The binder covers a largely helical surface of a putative pre-16S rRNA nuclease from a Marinimicrobia bacterium, along with neighboring loops and strands. The binder is a nanobody, and its three variable loops (CDR1, CDR2 and CDR3) and its framework all reach this surface.

Target sequence, possibly one domain of the protein: MGRVLGIDYGDVRVGLALSDELKIISSPFKTVRNEGIDKVVELIKGEVLKNDVDTIVIGVPKSLQGDVTEQTRKVLLFIDKLRNSVDVPVEEVDERFSSVEAVRVVHLKGKKAGHSKDEVNKIAASIILQTYLDSISYERER

Starting nanobody: QVQLQESGGGLVQAGGSLRLSCAASGSISLIGIMGWYRQAPGKQREFVAISNVAFTFYAGSVKGRFTISRDNAKNTVYLQMNSLEPEDTAVYYCNVQRGMVQYWGQGTQVTVSA

Backbone model:
């Protein structure tokens, strides 16, 4: 009966998204500055309590061949620390099968992007979360 | 299976408008993430617009000129393109993401003459 929290974990910024209580729609929520893995974990714990979160979902970047990259390792370390700190499930979403890269490319193009860096991170998190929500939606049909 | 069919492309003069349509076949509503991409010759496919119920996000080069929308009753996604520029010339592709699966149309050519 709780919400799902989606996370786009980056070196500089961490994007957050929240679902509705029916776990159907993801919405961009907020972006926080990454001031270190322990500080981010503490912020996430606060959001879990504040927003009645019962599941966390995190996007995992990999190469197209599925190789573990340096960014992949950073995200997996964050997931490990988070799992040891929260009492709710932490689920992984493979980013190779989502629209996240398209949104991130807009971010890299600089002045012509028309969006703030904070907005891009929140939308990336929302895409990650929606990917997860879609994957479980058929199980809730009656 | 979901199949996507784009239409509405063509030749238009700079400053003009076109409306692209993307009809989804099958019995499945367009609940997931929907988008438009484009590819000019010799270039990589690039993002144009993406939307779901809670957000819409545009490439900076088209923001304010292009509008993505959908009609769930017709199972159709639209791209209204206004104030077209020669740099908008490309094949435009519709995309729907549902969970871990992405669906792509075959593309429709848009050509903007000076």
């Amino acid at each position: 009966m709780g919400r799902v929290l989606g996370i786009d974990y980056g070196d500089v910024r961490v994007g957050l998204a929240l679902s509705d209580e029916l776990k159907i729609i993801s919405s961009p929520f907020k972006t926080v500055r990454n001031e270190g893995i322990d500080k981010v974990v503490e912020l996430i714990k606060g959001e879990v309590l504040k927003n009645d979160v019962d599941t966390i979902v995190i996007g995992v970047p990999k190469s197209l061949q599925g190789d573990v990259t340096e960014q992949t390792r950073k995200v997996l370390l964050f997931i490990d620390k988070l799992r040891n700190s929260v009492d709710v499930p932490v689920e992984e979403v493979d980013e190779r099968f989502s629209s996240v890269e398209a949104v991130r490319v807009v971010h890299l193009k600089g002045k012509k992007a028309g969006h703030s860096k904070d907005e891009v991170n929140k939308i990336a998190a929302s895409i990650i979360l929606q990917t997860y929500l879609d994957s479980i939606s058929y199980e809730r049909e009656r | 299976q979901v199949q996507l069919q784009e239409s509405g492309g063509g030749l238009v003069q700079a400053g003009g408008s076109l409306r692209l349509s993307c009809a989804a076949s099958g019995s499945i509503s367009l609940i997931g993430i929907m988008g438009w991409y484009r590819q000019a010759p010799g270039k990589q496919r690039e993002f144009v617009a993406i939307s779901n119920v809670a957000f819409t996000f545009y490439a900076g080069s088209v923001k304010g000129r292009f509008t993505i929308s959908r009609d769930n009753a017709k199972n159709t996604v639209y791209l209204q393109m206004n104030s077209l520029e020669p740099e908008d010339t490309a094949v435009y592709y519709c995309n729907v993401q549902r969970g871990m699966v992405q669906y792509w149309g075959q593309g429709t050519q848009v050509t903007v003459s000076a």

Numbering is sequential along each chain and follows no antibody scheme. All structures, and all verdicts on whether binding rises, falls or holds, come from computation rather than experiment. Each step edits the incumbent, meaning the best nanobody so far.

## Step 1: L30R

Binder L30, in CDR1, has no lasting contact with the target. What does a long, positively charged arginine do here?

Predicted affinity is about the same, and the incumbent stays. R30 finds no steady partner either, although binder F55 gains contact with target I127. Position 30 probably lies too far from the surface for its chemistry to matter much.

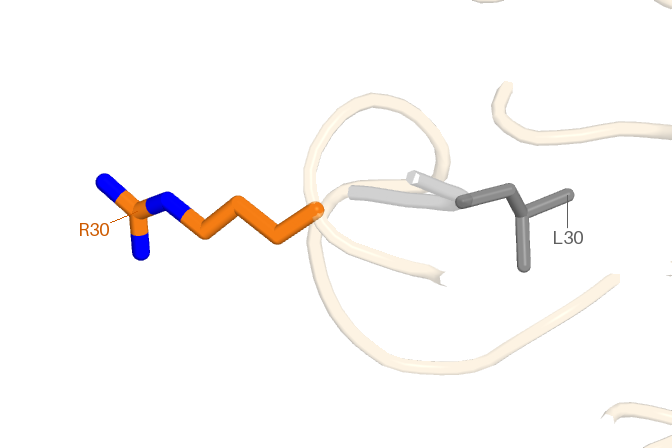
L30R, with the old binder overlaid on the new pose, the old side chain gray and the new one orange; target residues are blue in close-ups, but none is near enough here. In every panel, a dashed line is a polar contact in that particular model; the discussion ignores those that don't recur across predictions.

## Step 2: F57E/G99A

Binder F57, in CDR2, rests against target V103, V106, H115, V120 and I123. Binder G99, in CDR3, hydrogen-bonds through its backbone to target D134. How does the design fare with glutamate and alanine in their places?

It is far less likely to bind, by the model, and is dropped. No reliable pose emerges, so there are no new contacts to inspect. A charge in a mostly hydrophobic patch is plausibly costly, and alanine could restrict the CDR3 backbone, but the effects cannot be separated.

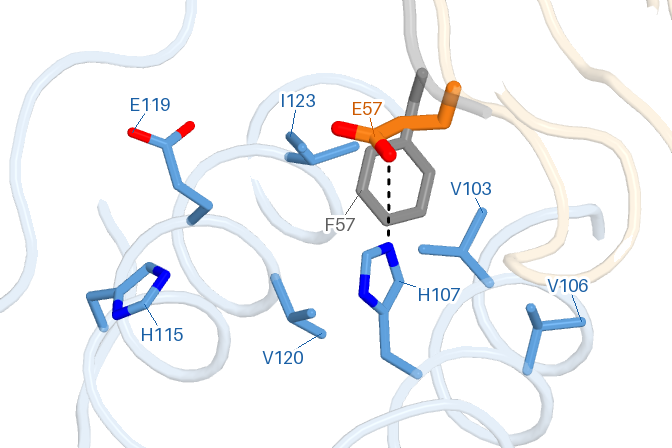
F57E among target residues including V103, V106, H115, V120 and I123.

## Step 3: G32Y/F57H

Binder G32, in CDR1, only grazes target D134, while F57 occupies the patch around target V103 and I123. What follows from adding a tyrosine at 32 and exchanging the phenyl ring for histidine?

The pair is computed to be highly unfavorable and is discarded. The model cannot place this nanobody with confidence. Histidine may be too polar for the patch, or tyrosine too large for the space that glycine occupied.

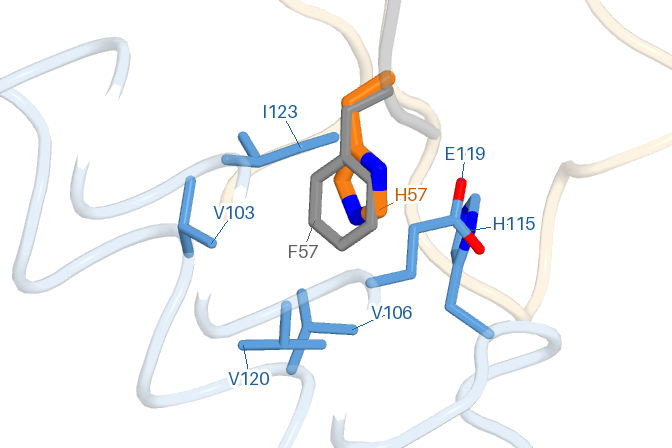
F57H overlaid on the earlier pose, near target V103, V106, H115, V120 and I123.

## Step 4: I50S/F57M

Binder I50, in CDR2, lightly brushes target S99, V103 and I127, and F57 lies in its hydrophobic patch nearby. What happens with a small serine at 50 and a flexible methionine at 57?

Predicted affinity is much lower, so the starting design remains the incumbent. The pose is too uncertain to yield contacts. Methionine is hydrophobic, so polarity at 57 cannot be the explanation here. Its shape may fit poorly, or serine may leave a gap at 50.

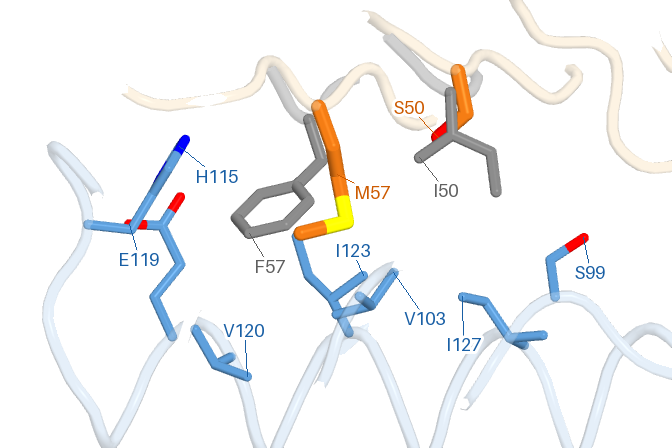
I50S/F57M overlaid on the earlier pose, near target S99, V103, H115, I123 and I127.

## Step 5: I33W

Binder I33, in CDR1, leans against I127 and Q130 on a target helix. How does tryptophan, with its much larger nonpolar surface, compare?

The variant ranks far lower and is set aside, with no dependable pose. Because this edit comes alone, the loss belongs to position 33. The rigid indole ring probably needs more room than the helix leaves it.

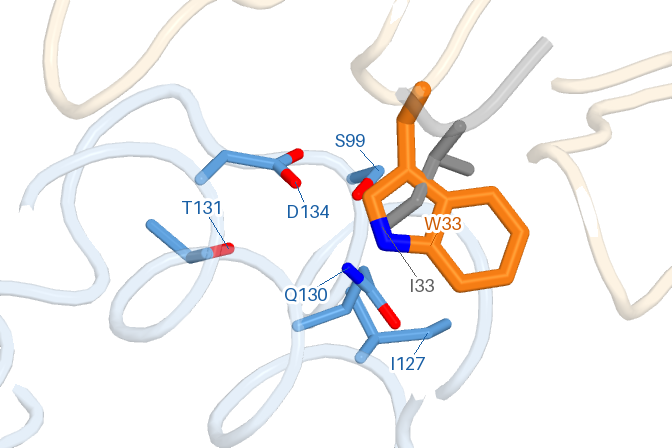
I33W beside target S99, I127, Q130, T131 and D134.

## Step 6: G32N/M100F

Binder G32 is at the edge of contact with target D134, and binder M100, in CDR3, lies against target F97. What is the effect of asparagine at 32 and phenylalanine at 100?

This design is predicted to bind more tightly and becomes the incumbent. F100 settles against target V93, T131 and S135, while N32 still only skims D134. Binder I31 also gains contact with target I24 and I25. The aromatic ring may cover the surface between strand and helix better than methionine does, though neither edit is tested alone.

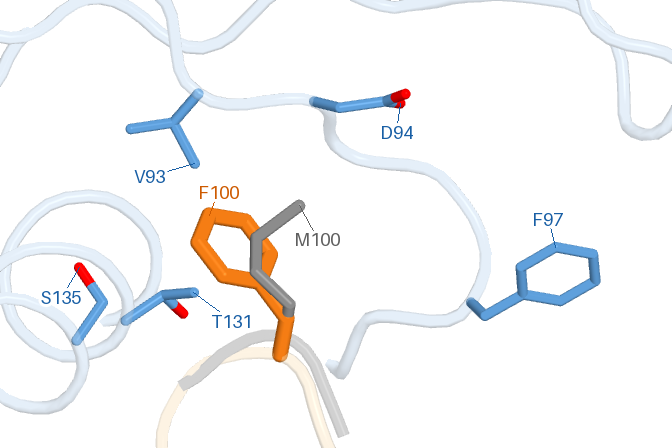
M100F with target V93, D94, F97, T131 and S135.

## Step 7: F57L

In the new incumbent, binder F57 touches target V103, H115, V120 and I123. How does a smaller, branched leucine do by itself?

Predicted affinity is higher, and L57 is carried forward. It keeps V103, H115 and I123 but no longer reaches V120, so added contact does not explain the gain. A compact, branched hydrophobe may simply sit more comfortably here. That would fit the earlier results with glutamate, histidine and methionine, although each of those came with another edit.

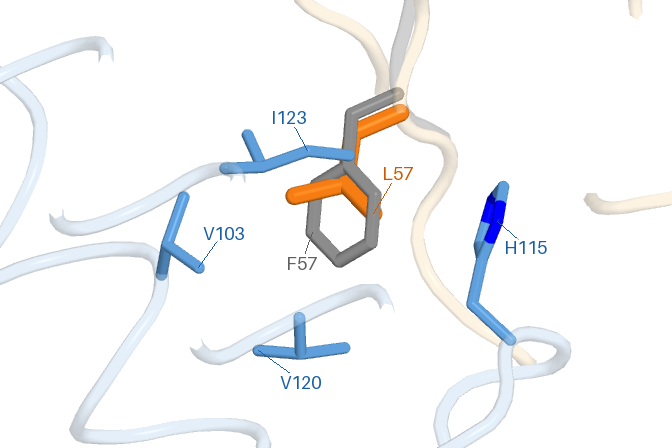
F57L with target V103, H115, V120 and I123.

## Step 8: I31S/Q102E

Binder I31, in CDR1, lies against target loop residues I24 and I25. Binder Q102, in CDR3, now makes only glancing contact with target F97, S98 and S99. What do serine and glutamate bring to these sites?

The pair is computed to be favorable, and this variant takes over as incumbent. S31 hydrogen-bonds to target Q130. E102 fits against target F97 and S98, hydrogen-bonding to both the backbone and side chain of S98.

Elsewhere, binder N32 gains a hydrogen bond to target D134, and framework Y37 meets target S98 and bonds to its backbone. Binder L57 loses target I123, and binder Q97 loses its contact with target S98 and its bond to the S99 backbone.

Target S98 begins a helix, where exposed backbone NH groups often welcome a carboxylate. That may favor E102, but the credit cannot yet be divided between the edits.

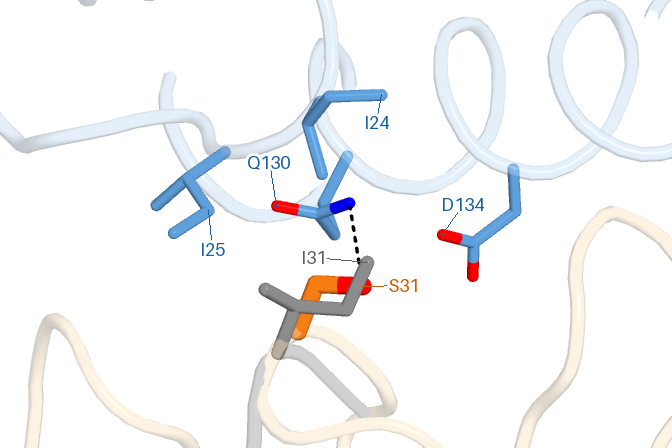
I31S with target I24, I25, Q130 and D134.

## Step 9: E102S

Binder E102 touches target F97 and hydrogen-bonds to S98. What changes if a short, neutral serine supplies the polar group?

The variant is predicted to bind more weakly, so E102 stays. S102 hardly reaches target S98. Binder Y37 loses a bond to the target S99 backbone, and binder Q97 loses its bonds to target S99 and T131. New contacts from binder S31, I33 and F100 evidently do not compensate. Glutamate's reach, charge or both seem to steady this polar network.

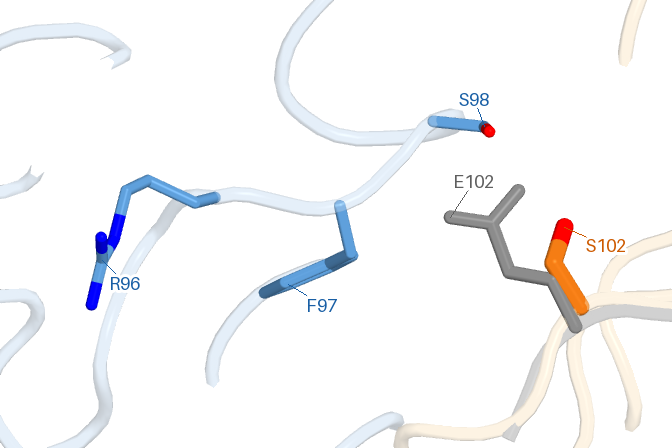
E102S beside target R96, F97 and S98.

## Step 10: V53L/Y58F

In CDR2, binder V53 touches target I25, and binder Y58 hydrogen-bonds through its backbone to target H115. How does the design respond to a longer side chain at 53 and the removal of a hydroxyl at 58?

It ranks about level with the incumbent, which is retained. L53 only grazes I25, F58 lightly touches target V106 and H115, and binder S31 loses its bond to target Q130. The contacts thin out without a clear penalty, so these particular interactions may contribute little.

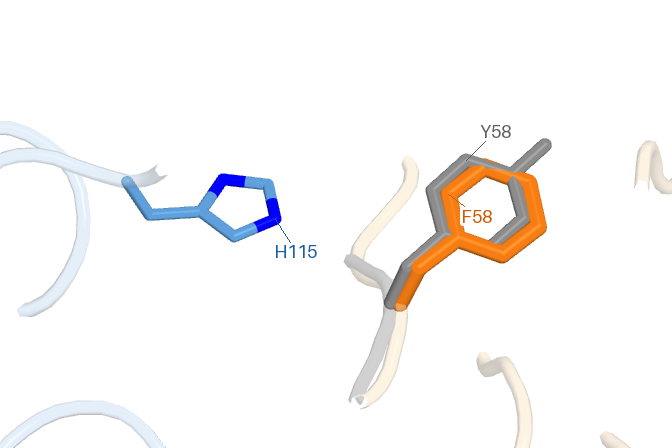
Y58F beside target H115.

## Step 11: I33T/I50F

Binder I33 rests against target I127, and binder I50 now contacts target S99. What comes of a polar threonine at 33 and a bulkier phenylalanine at 50?

Predicted affinity falls sharply, and the pair is dropped. The nanobody shifts position: T33 hydrogen-bonds to target S27, and F50 meets target I25. Binder F55 gains target S126, while Y37 loses its bond to the target S99 backbone. The original isoleucines may help seat the binder on the helices, and the new contacts appear to belong to a poorer fit.

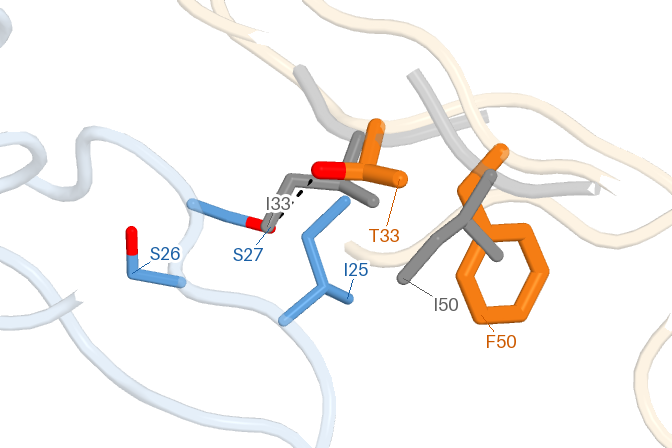
I33T/I50F, with the old binder overlaid on the new pose, near target I25, S26 and S27.

## Step 12: I33L/G99T

Binder I33 contacts target I127, and the backbone of binder G99 bonds to target D134. What happens when isoleucine becomes its isomer leucine and glycine becomes threonine?

By the model, binding is far less likely, and the incumbent stands. No trustworthy pose is found. Position 33 may need isoleucine's exact shape, or position 99 may need glycine's small size and backbone freedom. Both ideas fit the earlier steps, but no variant isolates position 99.

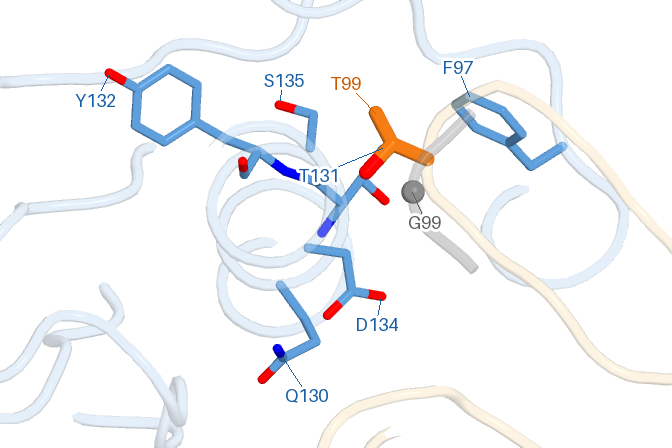
G99T overlaid on the earlier pose, near target F97, Q130, T131, D134 and S135.

## Step 13: Q97M

Binder Q97, in CDR3, lies against target F97 and hydrogen-bonds to target S99 and T131. How does methionine, similar in length but nonpolar, perform?

The edit is computed to be unfavorable, so glutamine stays. M97 keeps the F97 contact but loses the hydrogen bonds, and binder G99 loses its bond to target D134. Binder S31 gains a bond to D134, and F100 reaches target Y132. The likely cost is leaving the target's serine and threonine hydroxyls without their amide partner.

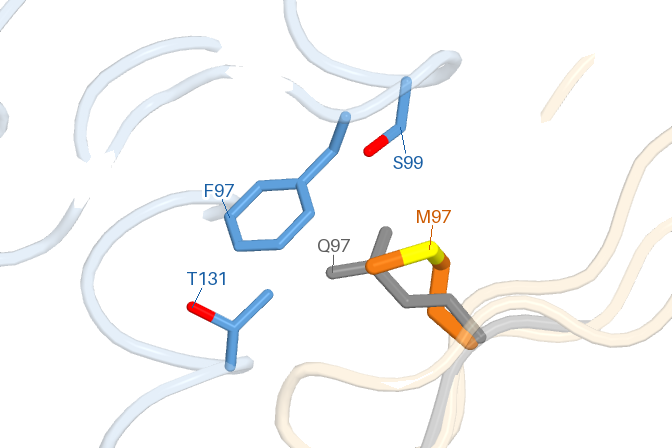
Q97M with target F97, S99 and T131.

## Step 14: R98K

Binder R98, in CDR3, makes marginal contact with target D134. Does it matter whether arginine or lysine carries the positive charge?

Predicted affinity is essentially unchanged, and the incumbent keeps R98. K98 is just as loosely associated with D134. Neither forms a steady salt bridge, which probably makes the exchange easy to tolerate.

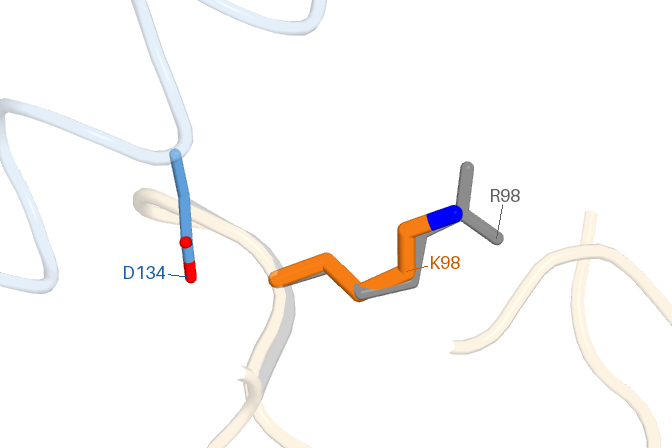
R98K near target D134.

## Step 15: S31I/N52I

Binder S31 hydrogen-bonds to target Q130, which binder N52, in CDR2, only brushes. What does isoleucine do in both positions?

The design is predicted to bind much more weakly and is not kept. I31 has no stable partner. I52 meets target I127, while binder I33 loses that contact and binder G99 loses its bond to target D134. Binder N32 now rests against target Q130 and D134, and F55 gains target P28.

I52 may be displacing I33. Since step 10 loses the S31 bond with little effect, that bond alone is unlikely to explain so large a drop.

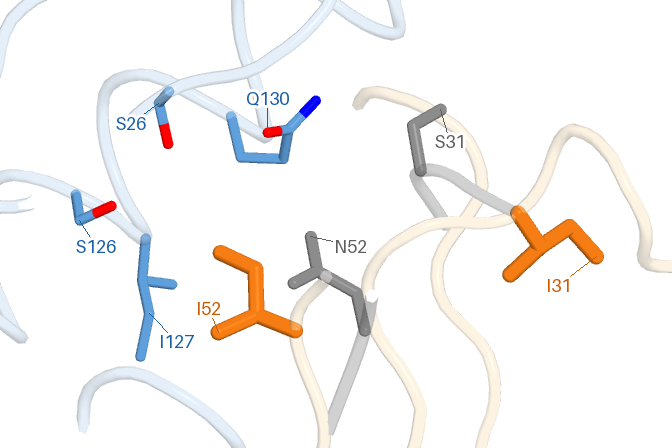
S31I/N52I, with the old binder overlaid on the new pose, near target S26, S126, I127 and Q130.

## Step 16: L57F/E102N

Binder L57 now touches target V103, V106 and H115, while E102 contacts target F97 and bonds to S98. How does restoring phenylalanine at 57 work alongside asparagine at 102?

The variant ranks lower, leaving the incumbent in place. F57 regains target V120 and I123 but gives up V106, and N102 only skims target F97. Binder Y37 loses its hold on target S98 and S99, while F100 gains target V93. Both edits may contribute, since leucine outranks phenylalanine in step 7 and a shorter, neutral residue at 102 ranks lower in step 9.

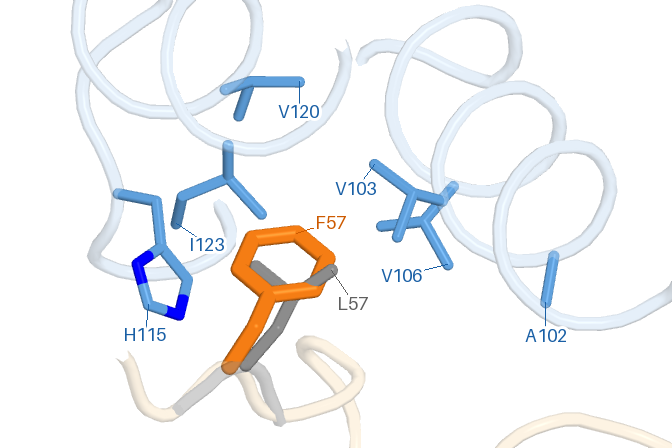
L57F with target A102, V103, V106, H115, V120 and I123.

## What this target wants

The best design is the one from step 8, carrying I31S/G32N/F57L/M100F/Q102E. It ranks far higher than the starting nanobody, and its interface is predicted with confidence.

Final sequence: QVQLQESGGGLVQAGGSLRLSCAASGSISLSNIMGWYRQAPGKQREFVAISNVAFTLYAGSVKGRFTISRDNAKNTVYLQMNSLEPEDTAVYYCNVQRGFVEYWGQGTQVTVSA

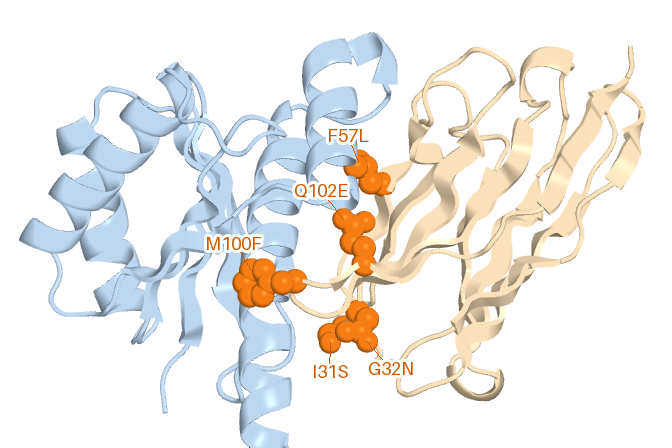
The final complex, with the target pale blue, the binder pale orange and the side chains that differ from the start as orange spheres.

The predictions favor well-fitted hydrophobic side chains against the target's helices. Binder L57 covers target V103, V106 and H115, and I33 meets target I127. F100, introduced together with N32, lies against target F97, T131 and S135. Binder F47 and F55 add contacts with target A102 and V106, and with I123 and I127, respectively, though neither is tested by an edit.

Around target S98, S99 and T131, the predictions favor polar groups with enough reach: glutamate at binder 102 and glutamine at 97, supported by framework Y37. Near target Q130 and D134, the best design uses small residues, with S31, N32 and the G99 backbone supplying hydrogen bonds.

The clearest edits to avoid are tryptophan at 33, methionine at 97 and serine at 102. Paired edits also suggest caution with charged, polar or flexible side chains at 57, with replacing I50 or G99, and with isoleucine at 52. Binder positions 30, 53, 58 and 98 accept the edits tried with little change in predicted affinity.